The binder covered a stretch of the target that runs from an exposed loop along the following helix and around a turn into the next helix. The target was a chorismate mutase domain-containing protein from Fructilactobacillus lindneri, and the binder was a helical minibinder of 91 residues.

Target sequence: MSELNAWRTQIDEIDEQLLTLLHQRFKIAQEIARYKQHHQLPILNQGREMEVLQHVNLATTDASEQEHLSSIYQKIMAETRQSETDKGE

Starting binder: EETEEDEEERRQRRRRLELYQRLMLKFIAGAEEQFEEALREIGDPERLRIVLTEIFDNLARMYRIALEAGASEEILMKIARLMMRVAKALQ

Computed backbone of the complex, before any changes:
């Protein structure tokens, strides 16, 4: 019986959930971008991104974990912005 | 009585705020660039007004978040000054 194998199985299950949530997040972001384009609204959201990172800041009391989570969320949002730019091109 | 654990907690809070303030500075710089780009690139007055209004609203949101997070007066003033510049351009 291996605790390492059990932990790896748990991580695999978590990764499946993360991938599902990320896919949903990208789909919603695409809908928002289409709505803004259709209504001729600008796509500028520095304040919203700062708000998301504040939620990350509040999610942990450990500065090292906050830095890692913030780096991850910055990448998620950067890829989301890139995906919106690549749309229709 | 303060303990070594209590002091470590204060260090962690200070460090987290420092890290977040560096991110705030990046977002402020990005908003300033978007403002300057809008002034350079948007010729249609109606479209410019729409974009500048959105930039102002985003800055107002950034100010509230910075205030709630306990950001320094320097950061709060940077946001406020940029908001005033955008508001003047909207006149």
């Amino acid at each position: 019986m291996s605790e390492l194998n059990a932990w790896r199985t748990q991580i695999d299950e978590i990764d499946e959930q993360l991938l599902t949530l990320l896919h949903q997040r990208f789909k919603i972001a695409q809908e928002i971008a289409r709505y803004k384009q259709h209504h001729q609204l600008p796509i500028l959201n520095q304040g919203r991104e700062m708000e998301v990172l504040q939620h990350v800041n509040l999610a942990t009391t450990d500065a090292s974990e906050q830095e890692h989570l913030s780096s991850i969320y910055q990448k998620i949002m950067a890829e989301t912005r890139q995906s919106e730019t690549d749309k229709g091109e | 009585e303060e303990t070594e654990e209590d002091e470590e907690e204060r260090r962690q809070r200070r460090r987290r705020l420092e890290l977040y303030q560096r991110l705030m500075l990046k977002f402020i710089a990005g908003a300033e660039e978007q403002f300057e780009e809008a002034l350079r690139e948007i010729g249609d007055p109606e479209r410019l007004r729409i974009v500048l209004t959105e930039i102002f609203d985003n800055l107002a949101r950034m100010y509230r978040i910075a205030l709630e997070a306990g950001a320094s007066e320097e950061i709060l003033m940077k946001i406020a000054r940029l908001m005033m510049r955008v508001a003047k351009a909207l006149q």

All structures and binding effects here were computed, not measured. Each mutant was compared with the parent sequence, the best design up to that point. Target residues are labelled as such, and all others belong to the binder.

## Mutant 1: G30S+A69S

Modelling of G30S+A69S indicated improved binding to the target. G30, in binder helix 1, and A69, in helix 2, had only grazed target Q46 and Q54, respectively. Each serine hydrogen-bonded to its neighboring glutamine, and E68 also gained a bond to target Q54. Small hydroxyl groups plausibly suited these amides, and both mutations entered the parent sequence.

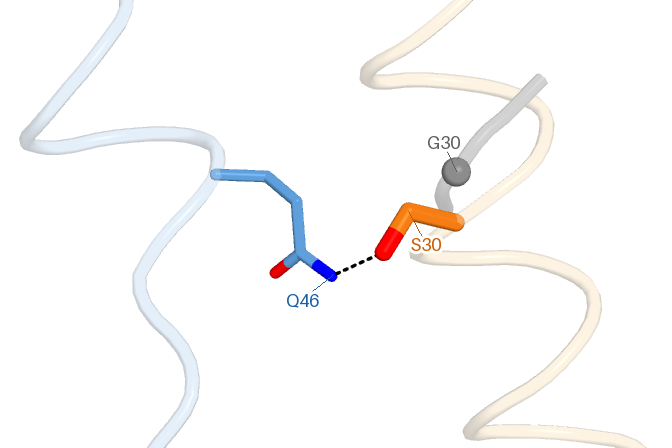
G30S beside target Q46, with the old side chain gray, the new one orange and target residues blue. Here and below, any dashes link polar atoms that lie close in one sampled model; a bond that most other predictions lack is treated as absent in the text.

## Mutant 2: I50M+R61Y+M62N+I65H

With I50M+R61Y+M62N+I65H engineered into helix 2, the binder was predicted to be a far looser partner. No reliable complex emerged. I50 had been marginal, but R61 had formed a salt bridge with target E51, and M62 and I65 had rested against target M50. Surrounding that methionine with more polar side chains may have been costly.

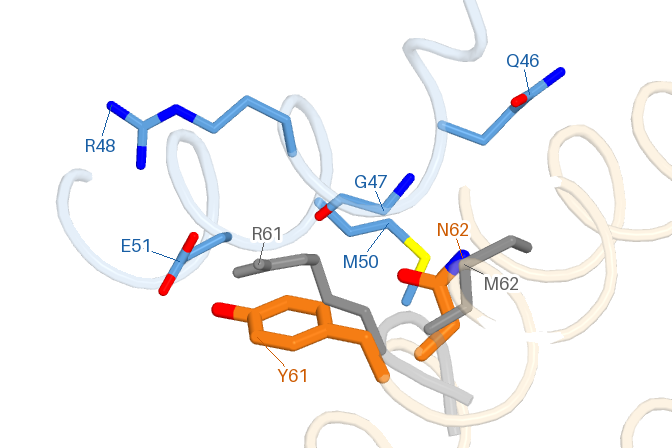
R61Y and M62N, overlaid on the parent's pose, near target Q46, G47, M50 and E51.

## Mutant 3: Y20K+L23K+E54Y+I55L

In predicted binding, the Y20K+L23K+E54Y+I55L variant was severely impaired. The binder shifted, and Y54 spread across target K36, L41, P42 and L44. However, K20 lacked the tyrosine's hydrogen bond to the target M50 backbone, K23 and L55 made only glancing contact, and F27 left target E49 and M50. Lysines probably fitted poorly beside this partly nonpolar surface.

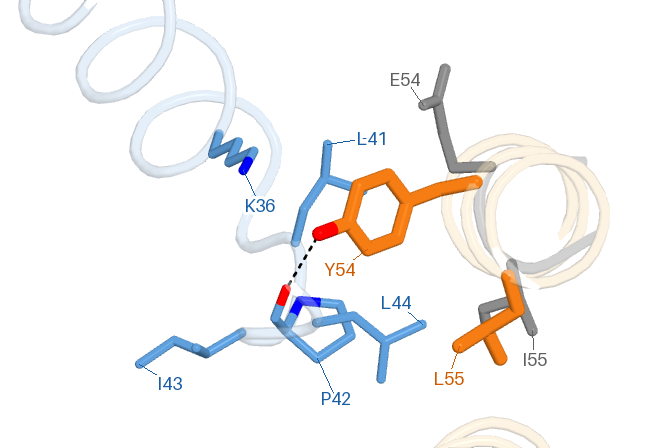
E54Y and I55L near target L41, P42 and L44, with the parent overlaid on the new pose.

## Mutant 4: Q34L+A66V

Once Q34L+A66V was made, the binder was expected to grip far more loosely than the parent sequence. Its placement became uncertain. Leucine could not reproduce the hydrogen bond from Q34 to target Q46, and valine added branching where A66 had skimmed target M50. Either could have contributed.

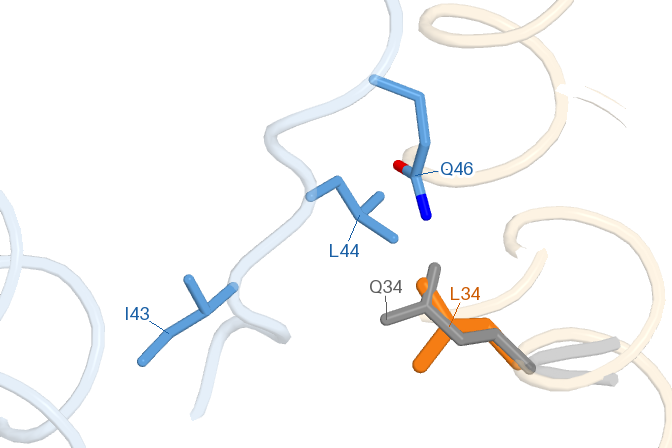
Q34L beside target I43, L44 and Q46.

## Mutant 5: R15K+E54L+N58W+E68D

Computed affinity following R15K+E54L+N58W+E68D decreased sharply. No dependable pose was found. N58 had hydrogen-bonded to target Q46 and the backbone of target G47, a site where tryptophan may be too large. The mutations also shortened the side chains reaching target E67 and Q54, and removed the charge beside target L41 and P42.

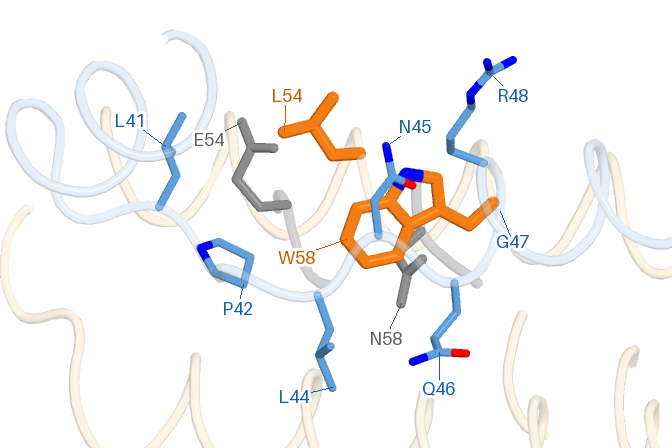
N58W and E54L near target L41, P42, Q46 and G47.

## Mutant 6: S30G+I55V

The prediction for S30G+I55V was impaired binding. V55 still leaned on target L44, while G30 offered target Q46 only a backbone hydrogen bond in place of the serine's side-chain contacts. R61 also lay near the like-charged target R48. The result was consistent with a useful S30, without isolating it.

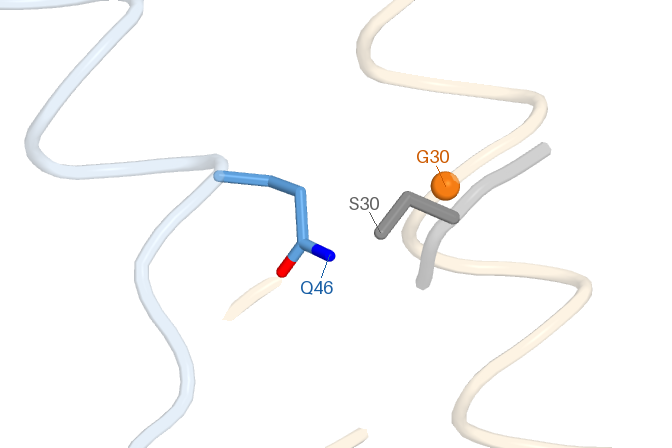
S30G beside target Q46.

## Mutant 7: Q34N+R61W

Engineering in Q34N+R61W gave the target a tighter predicted partner. N34 preserved the glutamine's contacts with target L44 and Q46. W61 gave up the salt bridge to target E51 but lay across target G47, R48 and E51. Glycine leaves room for a flat ring, and a neutral ring would avoid repelling the target's arginine. Both mutations were carried forward.

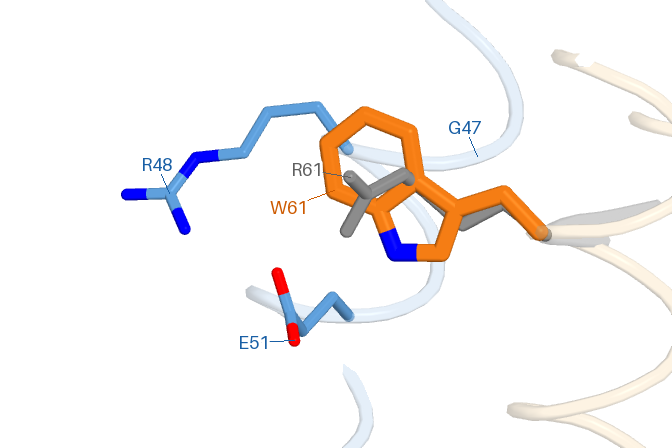
R61W beside target G47, R48 and E51.

## Mutant 8: R16K+N34Q+N58S

As for binding, the R16K+N34Q+N58S variant was modelled as greatly impaired. R16 had hydrogen-bonded to the backbone of target T61, and N34 and N58 had both bonded to target Q46. The substitutions were conservative, yet no trustworthy complex formed, which the old contacts did not explain.

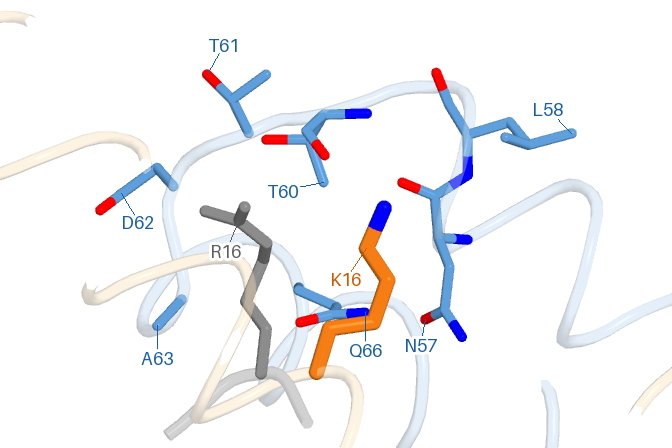
R16K, overlaid on the parent's pose, near target N57, T61, A63 and Q66.

## Mutant 9: N34Q+I65L

After N34Q+I65L, the predicted grip was much looser than that of the parent sequence. Q34 kept the same partners as N34. L65 still met target M50 and E51 but no longer target Q54, and N58 lost touch with target L44. Isoleucine's shape may matter here, although these modest changes hardly accounted for so large a drop.

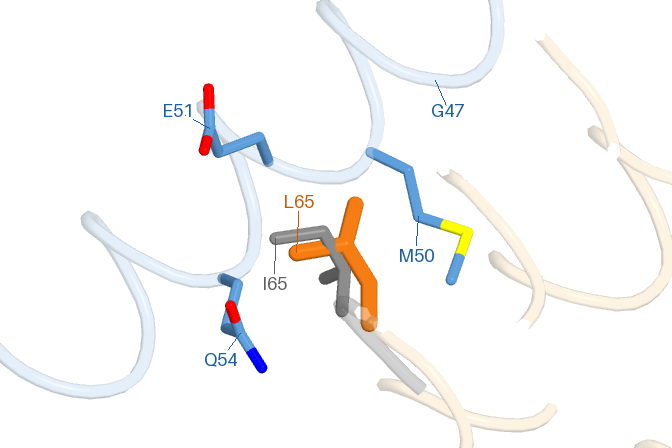
I65L beside target M50, E51 and Q54.

## Mutant 10: L23Y+E68N

Following L23Y+E68N, predicted affinity fell steeply. L23 had touched target Q74, and Y23 hydrogen-bonded to it while reaching target V52, L53 and S70. But the shorter N68 lost the bond to target Q54, S30 lost its bond to target Q46, and F27 left target L53. The larger ring may have gained contacts at its neighbors' expense.

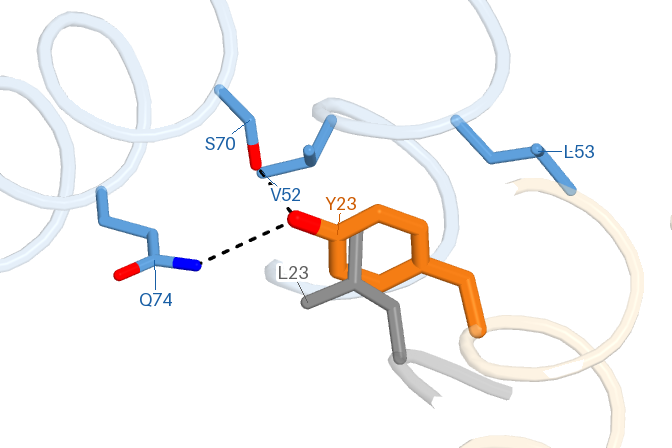
L23Y among target V52, L53, S70 and Q74.

## Mutant 11: L19F+I65Y+E68Q

Model output for L19F+I65Y+E68Q showed heavily impaired binding. The binder found no convincing position. Rings replaced L19, against target E67, and I65, against target M50, E51 and Q54, and may have crowded these sites. E68Q also neutralized a hydrogen-bond partner of target Q54.

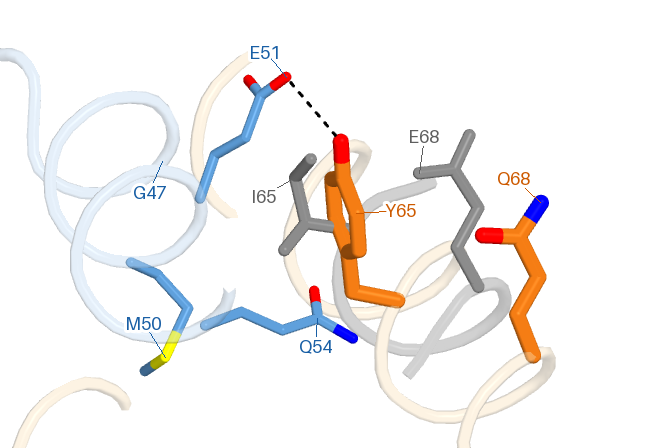
I65Y and E68Q near target M50, E51 and Q54.

## Mutant 12: Y20A+R47K

With Y20A+R47K built in, the target was expected to find the binder a much looser partner. No reliable pose remained. Alanine removed the ring that had covered target Q54 and N57, probably leaving a gap. Lysine might also have failed to reproduce the bond from R47 to the backbone of target Q40.

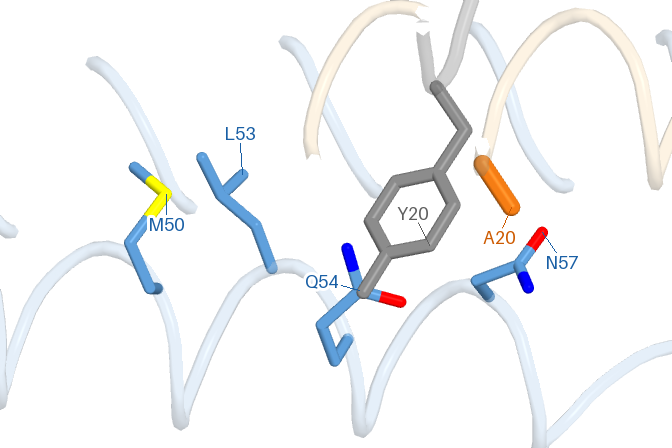
Y20A near target M50, L53, Q54 and N57.

## Mutant 13: R16K+N58L

The R16K+N58L variant had impaired predicted binding. K16 exchanged the arginine's bond to the target T61 backbone for bonds to the backbones of target N57 and T60. L58 touched target L44 and Q46 but lacked the asparagine's hydrogen bonds to target Q46 and G47. That lost polarity was the likelier cost.

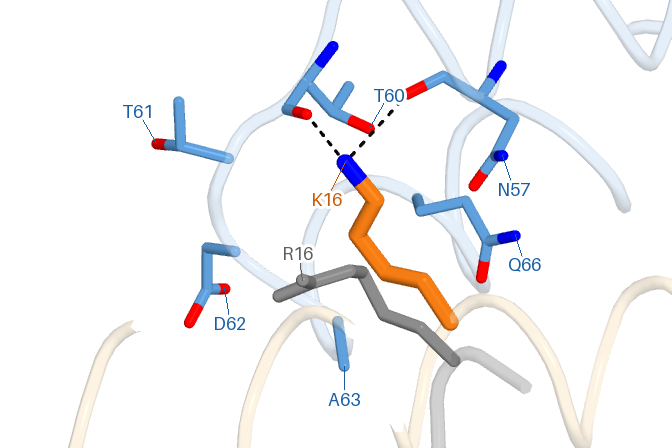
R16K near target N57, T60, T61 and Q66.

## Mutant 14: R16K+L19I+Y20F+F27L

Once R16K+L19I+Y20F+F27L was made, the binder was predicted to grip more tightly than the parent sequence. K16 again bonded to the backbones of target N57 and T60, whose carbonyls would suit its positive charge. I19 added target A63 and Q66 to its contacts, and F20 added target M50 and L53. The smaller L27 released target L53, which L23 now met.

Helix 1 seemed to fit better overall, despite lost hydrogen bonds from N58 to target Q46 and from S69 to target Q54. All four mutations were kept, with no way to divide the credit.

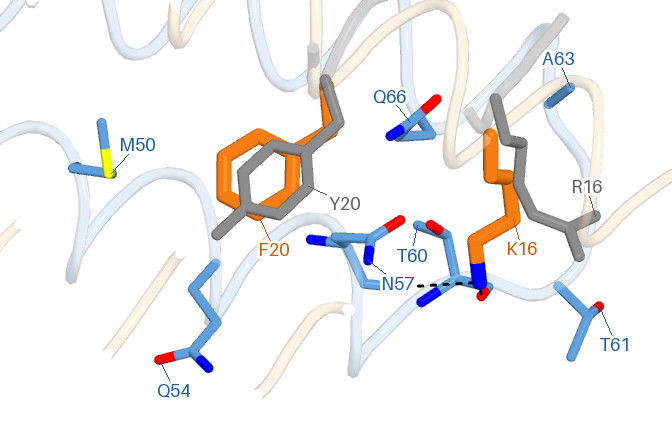
R16K and Y20F near target M50, Q54, N57, T60 and Q66.

## Mutant 15: F20I+V51L+N58T+I65Y

Relative to the parent sequence, modelled affinity following F20I+V51L+N58T+I65Y decreased greatly. The complex could not be placed with confidence. F20 lost the ring spanning target M50 to N57, while I65 acquired one beside the same helix. V51L added bulk at target P42, and N58T added branching near target G47. Any of these could have spoiled the fit.

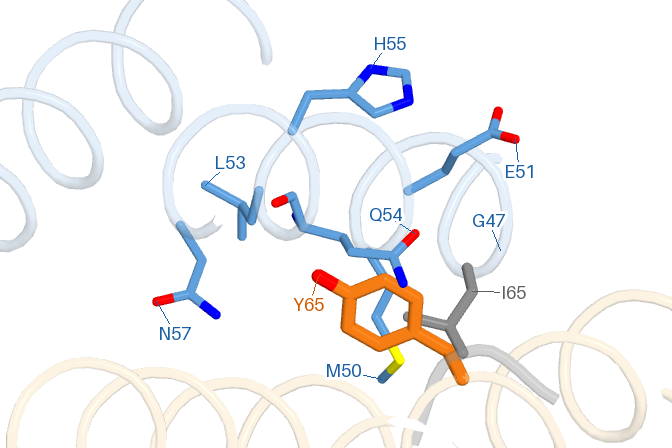
I65Y, overlaid on the parent's pose, near target M50, E51 and Q54.

## Mutant 16: K16E+I19F+E54D+A66G

Modelling of K16E+I19F+E54D+A66G pointed to drastically impaired binding. No credible pose appeared. Glutamate's side chain could not donate the bonds K16 had made to the target backbone, making it a plausible cause. However, I19F also added bulk near target Q66, E54D shortened a side chain touching target P42, and A66G may have destabilized helix 2.

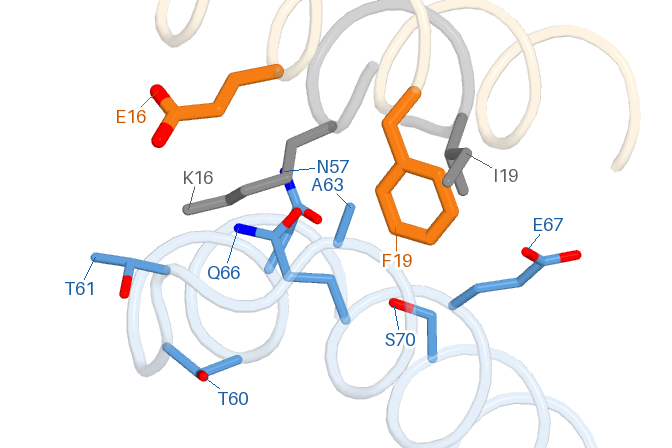
K16E and I19F near target N57, T60, Q66 and E67.

## Mutant 17: N34Q+E54D+N58S

Introducing N34Q+E54D+N58S made the binder a tighter predicted partner. N34 had only rested on target L44, whereas Q34 hydrogen-bonded to its backbone and to target Q46. D54 touched target L41 as well as P42. S58 kept the bond to the target G47 backbone and added bonds to target N45 and the target Q46 backbone, perhaps because a small hydroxyl could approach closely.

All three were kept. N34Q and N58S had fared badly alongside R16K in mutant 8, so their value apparently depended on the surrounding residues.

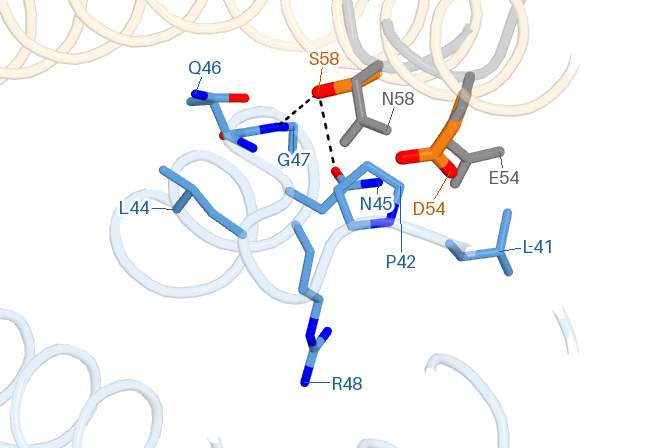
N58S and E54D near target L41, P42, N45, Q46 and G47.

## What the predictions favor

Mutant 17 was the best design overall, with a confidently modelled interface and far better predicted binding than the start. Position 34 had returned to glutamine, leaving R16K+L19I+Y20F+F27L+G30S+E54D+N58S+R61W+A69S as the net change.

Final binder: EETEEDEEERRQRRRKLEIFQRLMLKLIASAEEQFEEALREIGDPERLRIVLTDIFDSLAWMYRIALESGASEEILMKIARLMMRVAKALQ

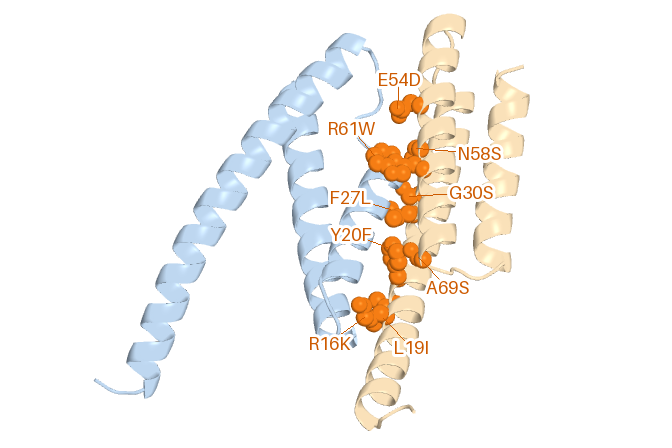
The final complex, with the target pale blue, the binder pale orange and side chains that differ from the start as orange spheres.

The predictions favored a nonpolar center around target M50 and L53, built from F20, L23, M24, L27, M62 and I65, with W61 lying over target G47 and R48. On one side, they favored polar groups near target L44 to G47: small hydroxyls at binder positions 30 and 58 and an amide at 34. On the other, they favored a positive K16 at the turn around target T60, with I19 alongside. E68 supplied a hydrogen bond to target Q54.

They disfavored designs that removed the ring at binder position 20, put an acid at 16, a ring at 19 or a large nonpolar residue at 58, or replaced L23, I65 or E68. Since mutations always came in groups, these preferences are inferences about combinations, and the safest course they suggest is to preserve the nonpolar center and the hydrogen bonds flanking it.